Side-chain changes in an antibody Fv modelled against a UPF0033 protein

Target, a UPF0033 domain-containing protein from Candidatus Marsarchaeota group 2: MPYSREVGRGVAVMSQESSGGVRVVDTRGMVCPYPSFEAARAFMQASSGEVIQLITDNEESARSSIPQLLERKGVEFKLEEKQGYWVITFRKP

Starting Fv: VH: QVQLVQSGAEVKKPGASVKVSCKASGYTSEYSMMNWVRQAPGQGLEWIGWIADFIDKTKYNEKFKGRVTMTRDTSISTAYMELSRLRSDDTAVYYCATLLFKPDHEEEYWGQGTLVTVSS VL: DIQMTQSPSSLSASVGDRVTITCKASQNIGSFLAWFQQKPGKAPKALIYSANKLYSGVPSRFSGSGSGTDFTLTISSLQPEDFATYYCQQNYMPPYTFGQGTKLEIK

A model of the two together, with the target as the first chain:
Amino acid sequence: MPYSREVGRGVAVMSQESSGGVRVVDTRGMVCPYPSFEAARAFMQASSGEVIQLITDNEESARSSIPQLLERKGVEFKLEEKQGYWVITFRKP
Amino acid sequence: QVQLVQSGAEVKKPGASVKVSCKASGYTSEYSMMNWVRQAPGQGLEWIGWIADFIDKTKYNEKFKGRVTMTRDTSISTAYMELSRLRSDDTAVYYCATLLFKPDHEEEYWGQGTLVTVSS
Amino acid sequence: DIQMTQSPSSLSASVGDRVTITCKASQNIGSFLAWFQQKPGKAPKALIYSANKLYSGVPSRFSGSGSGTDFTLTISSLQPEDFATYYCQQNYMPPYTFGQGTKLEIK
Repeated sequence: MPYSREVGRGVAVMSQESSGGVRVVDTRGMVCPYPSFEAARAFMQASSGEVIQLITDNEESARSSIPQLLERKGVEFKLEEKQGYWVITFRKP
Repeated sequence: QVQLVQSGAEVKKPGASVKVSCKASGYTSEYSMMNWVRQAPGQGLEWIGWIADFIDKTKYNEKFKGRVTMTRDTSISTAYMELSRLRSDDTAVYYCATLLFKPDHEEEYWGQGTLVTVSS
Repeated sequence: DIQMTQSPSSLSASVGDRVTITCKASQNIGSFLAWFQQKPGKAPKALIYSANKLYSGVPSRFSGSGSGTDFTLTISSLQPEDFATYYCQQNYMPPYTFGQGTKLEIK
């Protein structure tokens, strides 16, 4: 079961601004649908052209709900599987 | 302003089905999740499930597996919860509640409730 | 399922009192905890999400704290309109279970 005393909604990681101007949103510890809501929040906050990396350890979010959100927005994305988590990278149009 | 207006009270016999409606106004539904919650007389709150259109997903409490269906008709901004094979312990007030995800906060709004009475 | 246990089940308090209600989860739920207020015959009203964030329009005398398994709702100076039943709910994983409620009555 995912947890830590710092597990919460991923906004705090996003606000730290990863190097290179990529917005990183870490949603590990969340289950569907919450990583998708954080993806939507990041999408709403981002400026046109901004690159977003969404991190999740929830397989349903990574392989289904986040991709479906992005497909409905007409946004191309890259899904990368890591050890124990996924990274979904997309650009705000 | 956000409003959720539910259909009126219903009286049903055991074995029947009920379909409760929840009409939403005053917000866009794009980044929202509609929850359904019930409360038996004199008791606490029980989560039934949610529906989230923007990802085409529903999640039901397994307690209701096979008896509950949640749907939406976006043309009239209305969500529905249908509960089948009713029994007396399904007597409760049924609420819809929408959670709205905003860029830096959340908002939550509740319908007025729909009393469903199941009696033989 | 994750069990949510509230304490106390009921309490009596006077206007102006500081009131504390606790909620304990049967497993670590991080900060995925919400608080609701319900008056007789009315729908619940959402007060707090993510353990400590107030919903818009909720008076600042309400606050939440905690993470992991132990959570607290505090009313810093009780007002007449605060007499109600209070519920916590975990939204960490389905089913999103509620506590059994805490009834706050006027002394």

The site centred on a largely hydrophobic target surface comprising Pro33, Tyr34, Phe37, Ala40, Met44 and Leu69, bordered by the charged Arg41, Glu60, Arg72 and Lys73. Binder residues are marked HC (heavy chain) or LC (light chain), and unmarked residues belong to the target. Numbering is sequential along each chain. All structures and binding effects were computed, not measured in a laboratory. Each design was compared with its parent, the best design at that point.

HC D53P replaced a CDR-H2 aspartate whose backbone hydrogen-bonded to Arg72. Taken alone, this variant was predicted to bind far less tightly than the parent. It could not be placed reliably on the target, possibly because proline's rigid backbone distorted the loop.

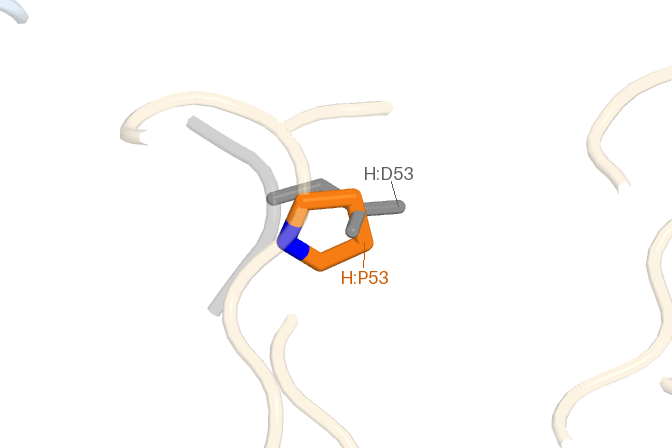
HC D53P, with the old side chain gray and the new one orange; target residues, blue in other close-ups, lie too far away to appear. Dashes in these pictures mark polar contacts in a single prediction; the text goes by what most predictions agree on, which may be fewer bonds.

HC S32W enlarged a CDR-H1 serine that grazed Phe37. Here the change kept predicted binding steady. Tryptophan likewise only grazed Phe37, suggesting that its bulk added no useful packing, and HC Asp56 lost its hydrogen bond to Gln68.

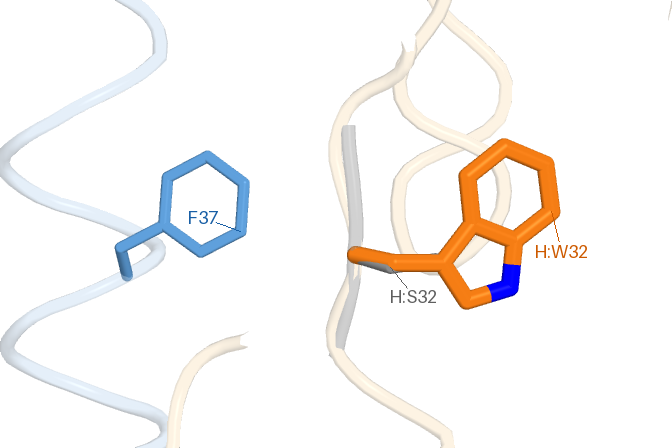
HC S32W beside target Phe37.

HC F101W enlarged a CDR-H3 ring that rested on Tyr34 and Phe37. The change seemed to hurt modelled binding severely. No dependable complex emerged, perhaps because the indole was too large to fit against those aromatic residues.

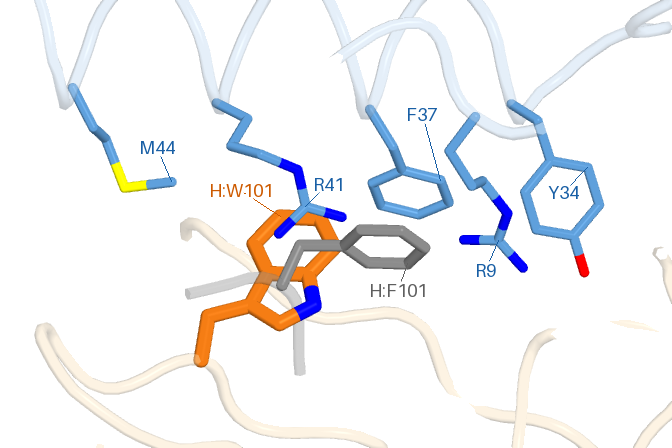
HC F101W with target Tyr34, Phe37 and Arg41.

HC Y31R replaced a CDR-H1 tyrosine that lay against Ala40 and Met44 and hydrogen-bonded to Lys73. For this design, predicted binding was far lower, and its placement was uncertain. Arginine probably suited neither the hydrophobic patch nor the nearby positive charge.

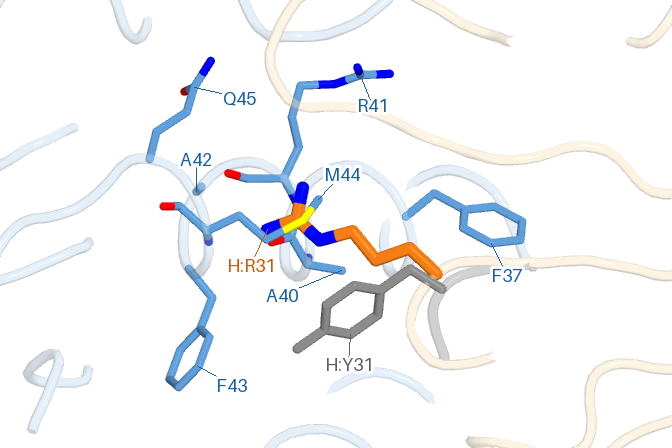
HC Y31R with target Phe37, Ala40, Arg41 and Met44.

LC Y92V shortened a CDR-L3 residue in marginal contact with Gly29 and Val31. With it, the binder was expected to bind much as before. Valine kept those faint contacts, and LC Phe32 gained packing against Val7. The tyrosine ring apparently contributed little in this parent.

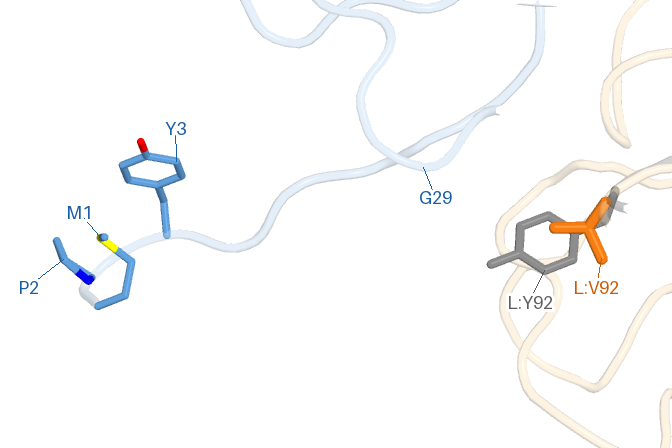
LC Y92V near target Tyr3 and Gly29.

HC F101W + HC K102P + LC P94A altered, respectively, the ring against Tyr34 and Phe37, a lysine whose backbone bonded to Arg41, and a proline that brushed Val31. Taken together, these changes gave far weaker predicted binding, with no credible bound arrangement. HC F101W had been similarly damaging alone and could account for the loss, leaving the other effects unknown.

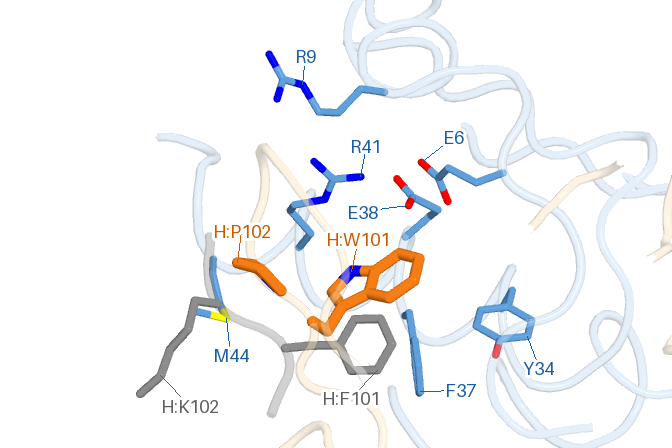
HC F101W + HC K102P with target Tyr34, Phe37 and Arg41.

HC S32I replaced the serine at the edge of Phe37. Here the change sharply lowered computed binding, and the Fv found no well-defined position. Because tryptophan had been tolerated, size was an unlikely cause; isoleucine's branching next to the backbone may have strained the loop.

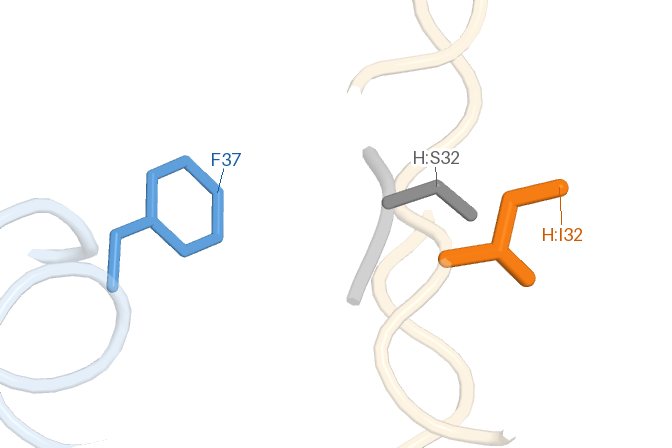
HC S32I beside target Phe37.

HC E106Q neutralised a CDR-H3 glutamate that formed salt bridges with Arg9 and Arg41 but lay near Glu38. The change seemed to do little to predicted binding. Glutamine made no lasting contact, HC Tyr31 reached Leu69, and HC Asp56 lost its polar bonds to Gln68 and Arg72. Relief of repulsion from Glu38 may have offset the lost attraction.

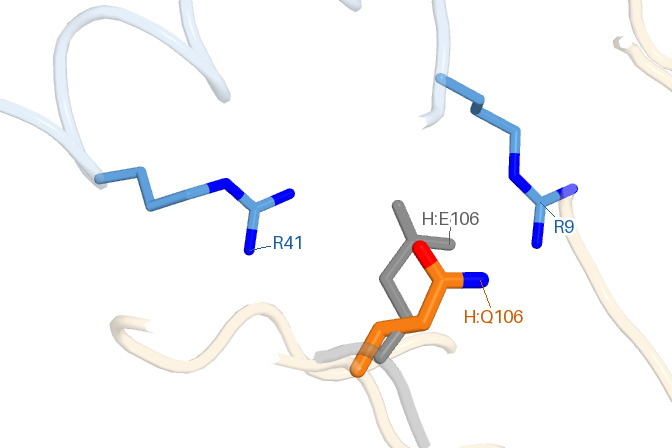
HC E106Q with target Arg9 and Arg41.

HC H105G removed the side chain of a CDR-H3 histidine that bonded to Arg41 through its backbone. For this design, predicted binding was higher, and it became the parent. Glycine kept the bond, HC Tyr31 gained packing against Leu69, and LC Phe32 met Val7, although HC Asp56 lost its bonds to Gln68 and Arg72. Similar shifts had accompanied neutral changes, so the benefit may instead have come from glycine easing the loop's conformation.

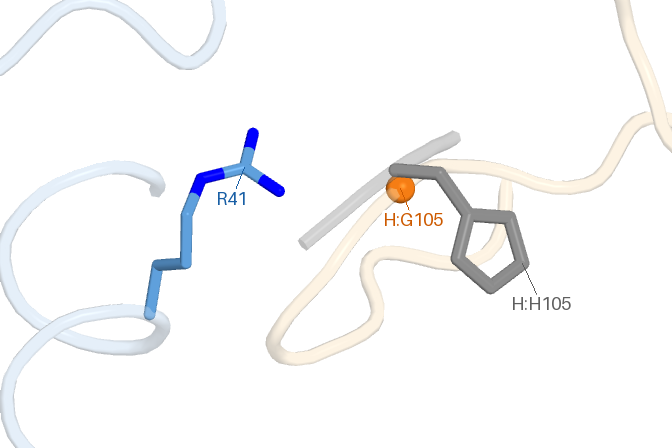
HC H105G beside target Arg41.

HC F101Y added a hydroxyl to the ring that, in this parent, contacted Phe37. Taken alone, the variant was predicted to bind less tightly. Tyrosine lay against Met30 and Tyr34 instead, hydrogen-bonding to the Val31 backbone and, through its own backbone, to Arg5. Arg72 regained its salt bridge to HC Asp56 but lost its bond to HC Asp53. Accommodating the hydroxyl probably drew the ring off Phe37, at a cost the new bonds did not repay.

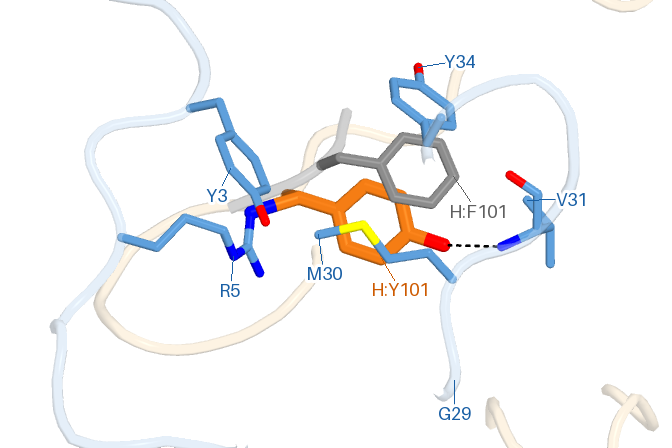
HC F101Y with target Arg5, Met30, Val31 and Tyr34.

LC S50A removed a CDR-L2 hydroxyl that hydrogen-bonded to the Arg9 backbone. The change seemed to hurt modelled binding. Alanine only skimmed Arg9, and new packing between LC Lys53 and Val11 apparently could not replace the bond.

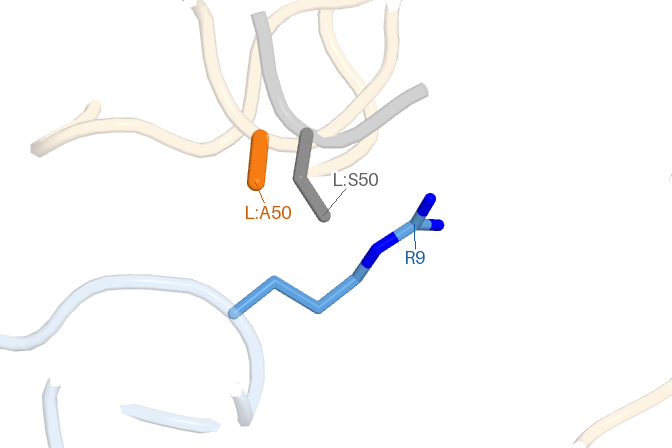
LC S50A beside target Arg9.

LC S31D replaced a CDR-L1 serine that shared a main-chain hydrogen bond with Val7. With it, the binder was expected to bind more avidly, and the change was carried forward. Aspartate lost that bond and lightly touched Arg9, while HC Lys59 gained a salt bridge to Glu60. That bridge, or a negative charge near Arg9, may have supplied the gain.

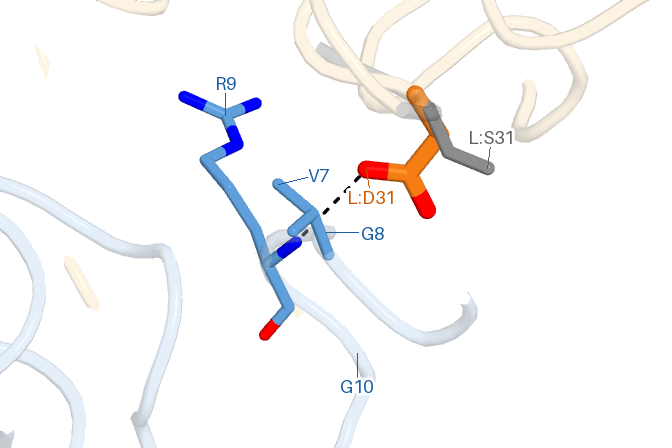
LC S31D with target Val7, Gly8 and Arg9.

HC Y31F + LC M93Q + LC Y96F altered the tyrosine that bonded to Lys73 and covered Ala40, Met44 and Leu69, a methionine that grazed Val31, and a tyrosine that grazed Cys32, Pro33 and Tyr34. Here the combination lowered predicted binding. HC Phe31 kept Ala40 and Met44 but lost Leu69 and Lys73, LC Gln93 remained peripheral, and LC Phe96 settled against Tyr34. The losses at HC position 31 were a plausible cause, though no change was isolated.

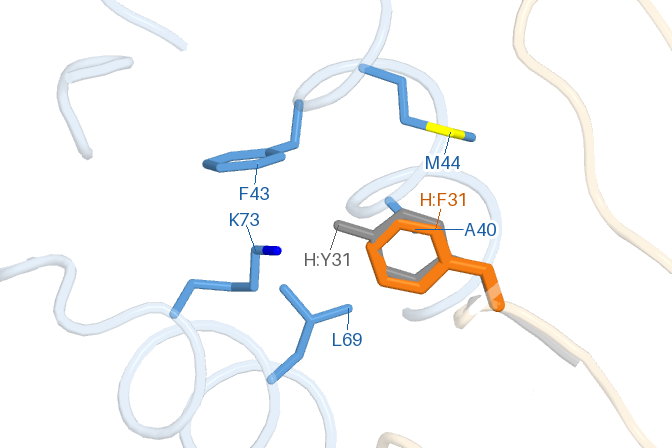
HC Y31F with target Ala40, Met44, Leu69 and Lys73.

HC Y31F + HC K102L + LC I29V altered the same HC tyrosine, the lysine whose backbone bonded to Arg41, and an isoleucine without steady target contact. The changes seemed to leave computed binding about the same, and the parent was retained. HC Phe31 lost the Lys73 bond but contacted Ala40, Phe43, Met44 and Leu69. HC Leu102 kept the backbone bond, and LC Val29 brushed Tyr3. Broader hydrophobic packing may have compensated for the missing hydroxyl, although contacts also shifted elsewhere.

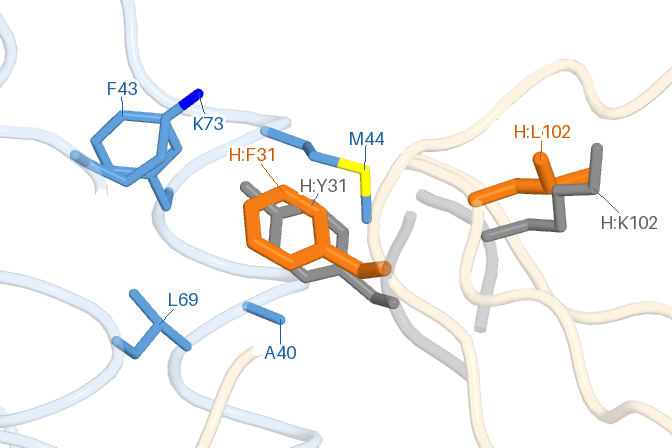
HC Y31F + HC K102L with target Ala40, Phe43, Met44 and Leu69.

HC A52V + HC K102L + LC D31N altered a CDR-H2 alanine lacking steady contact, the lysine bonded to Arg41, and the aspartate near Arg9. For this design, predicted binding was higher, and all three changes were kept. HC Val52 packed against Pro33 and Phe37, HC Leu102 preserved the backbone bond, and LC Asn31 lay against Gly8 and hydrogen-bonded to its backbone. Elsewhere, HC Met33 gained Tyr34, while HC Ile55 lost Ser36 and HC Lys59 lost Glu60. Valine plausibly filled a hydrophobic gap while asparagine supplied a hydrogen-bond donor, but their contributions could not be separated.

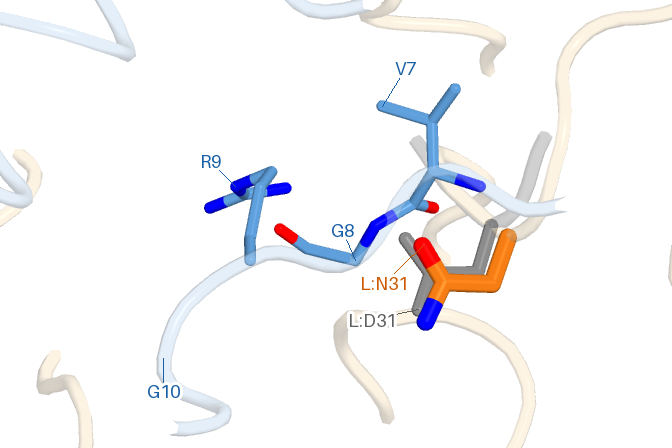
LC D31N with target Val7, Gly8 and Arg9.

HC F101L exchanged the ring against Tyr34 and Phe37 for a smaller aliphatic group. With it, the binder was expected to bind about as before, and the parent stood. Leucine held Phe37 but not Tyr34; HC Met33 lost Pro33 and Tyr34, and HC Tyr31 lost Phe37. Alongside the tryptophan and tyrosine results, this suggested that a nonpolar fit against Phe37 mattered more than aromaticity.

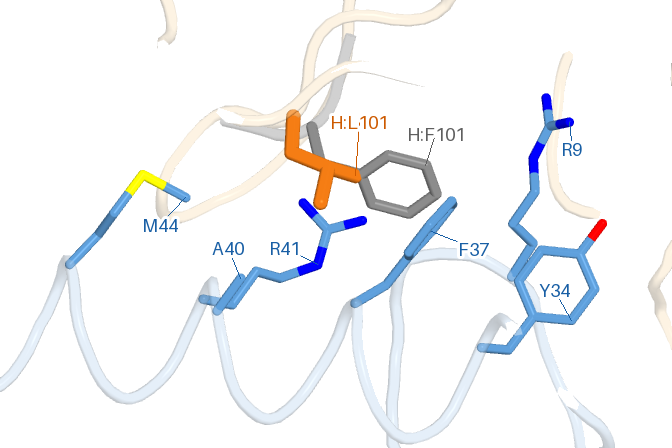
HC F101L with target Tyr34, Phe37 and Arg41.

The best design carried HC A52V + HC K102L + HC H105G + LC S31N. Its interface was modelled with confidence, and it was predicted to bind far better than the starting Fv.

Final Fv: VH: QVQLVQSGAEVKKPGASVKVSCKASGYTSEYSMMNWVRQAPGQGLEWIGWIVDFIDKTKYNEKFKGRVTMTRDTSISTAYMELSRLRSDDTAVYYCATLLFLPDGEEEYWGQGTLVTVSS VL: DIQMTQSPSSLSASVGDRVTITCKASQNIGNFLAWFQQKPGKAPKALIYSANKLYSGVPSRFSGSGSGTDFTLTISSLQPEDFATYYCQQNYMPPYTFGQGTKLEIK

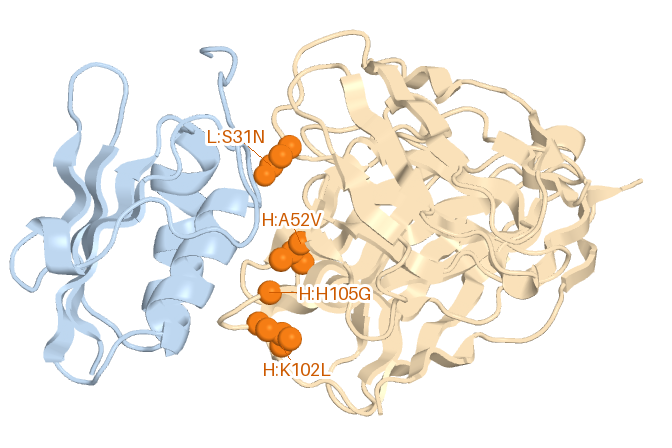
The final complex, with the target pale blue, the binder pale orange and side chains that differ from the start as orange spheres.

Overall, the predictions favored hydrophobic coverage of Pro33, Tyr34 and Phe37, shared among HC Met33, HC Trp50, HC Val52, HC Phe54 and a phenylalanine or leucine at HC position 101. They also favored an aromatic residue at HC position 31 over Ala40 and Met44, where tyrosine additionally bonded to Lys73. Around this core, HC Glu30 and HC Lys57 paired with Lys73 and Glu60, and the CDR-H3 backbone held Arg41, with glycine preferred to histidine at HC position 105. The small polar side chains of LC Ser50 and LC Asn31 suited the backbone of Arg9 and Gly8. The predictions disfavored proline at HC 53, arginine at HC 31, isoleucine at HC 32, tryptophan or tyrosine at HC 101, and loss of the LC Ser50 hydroxyl.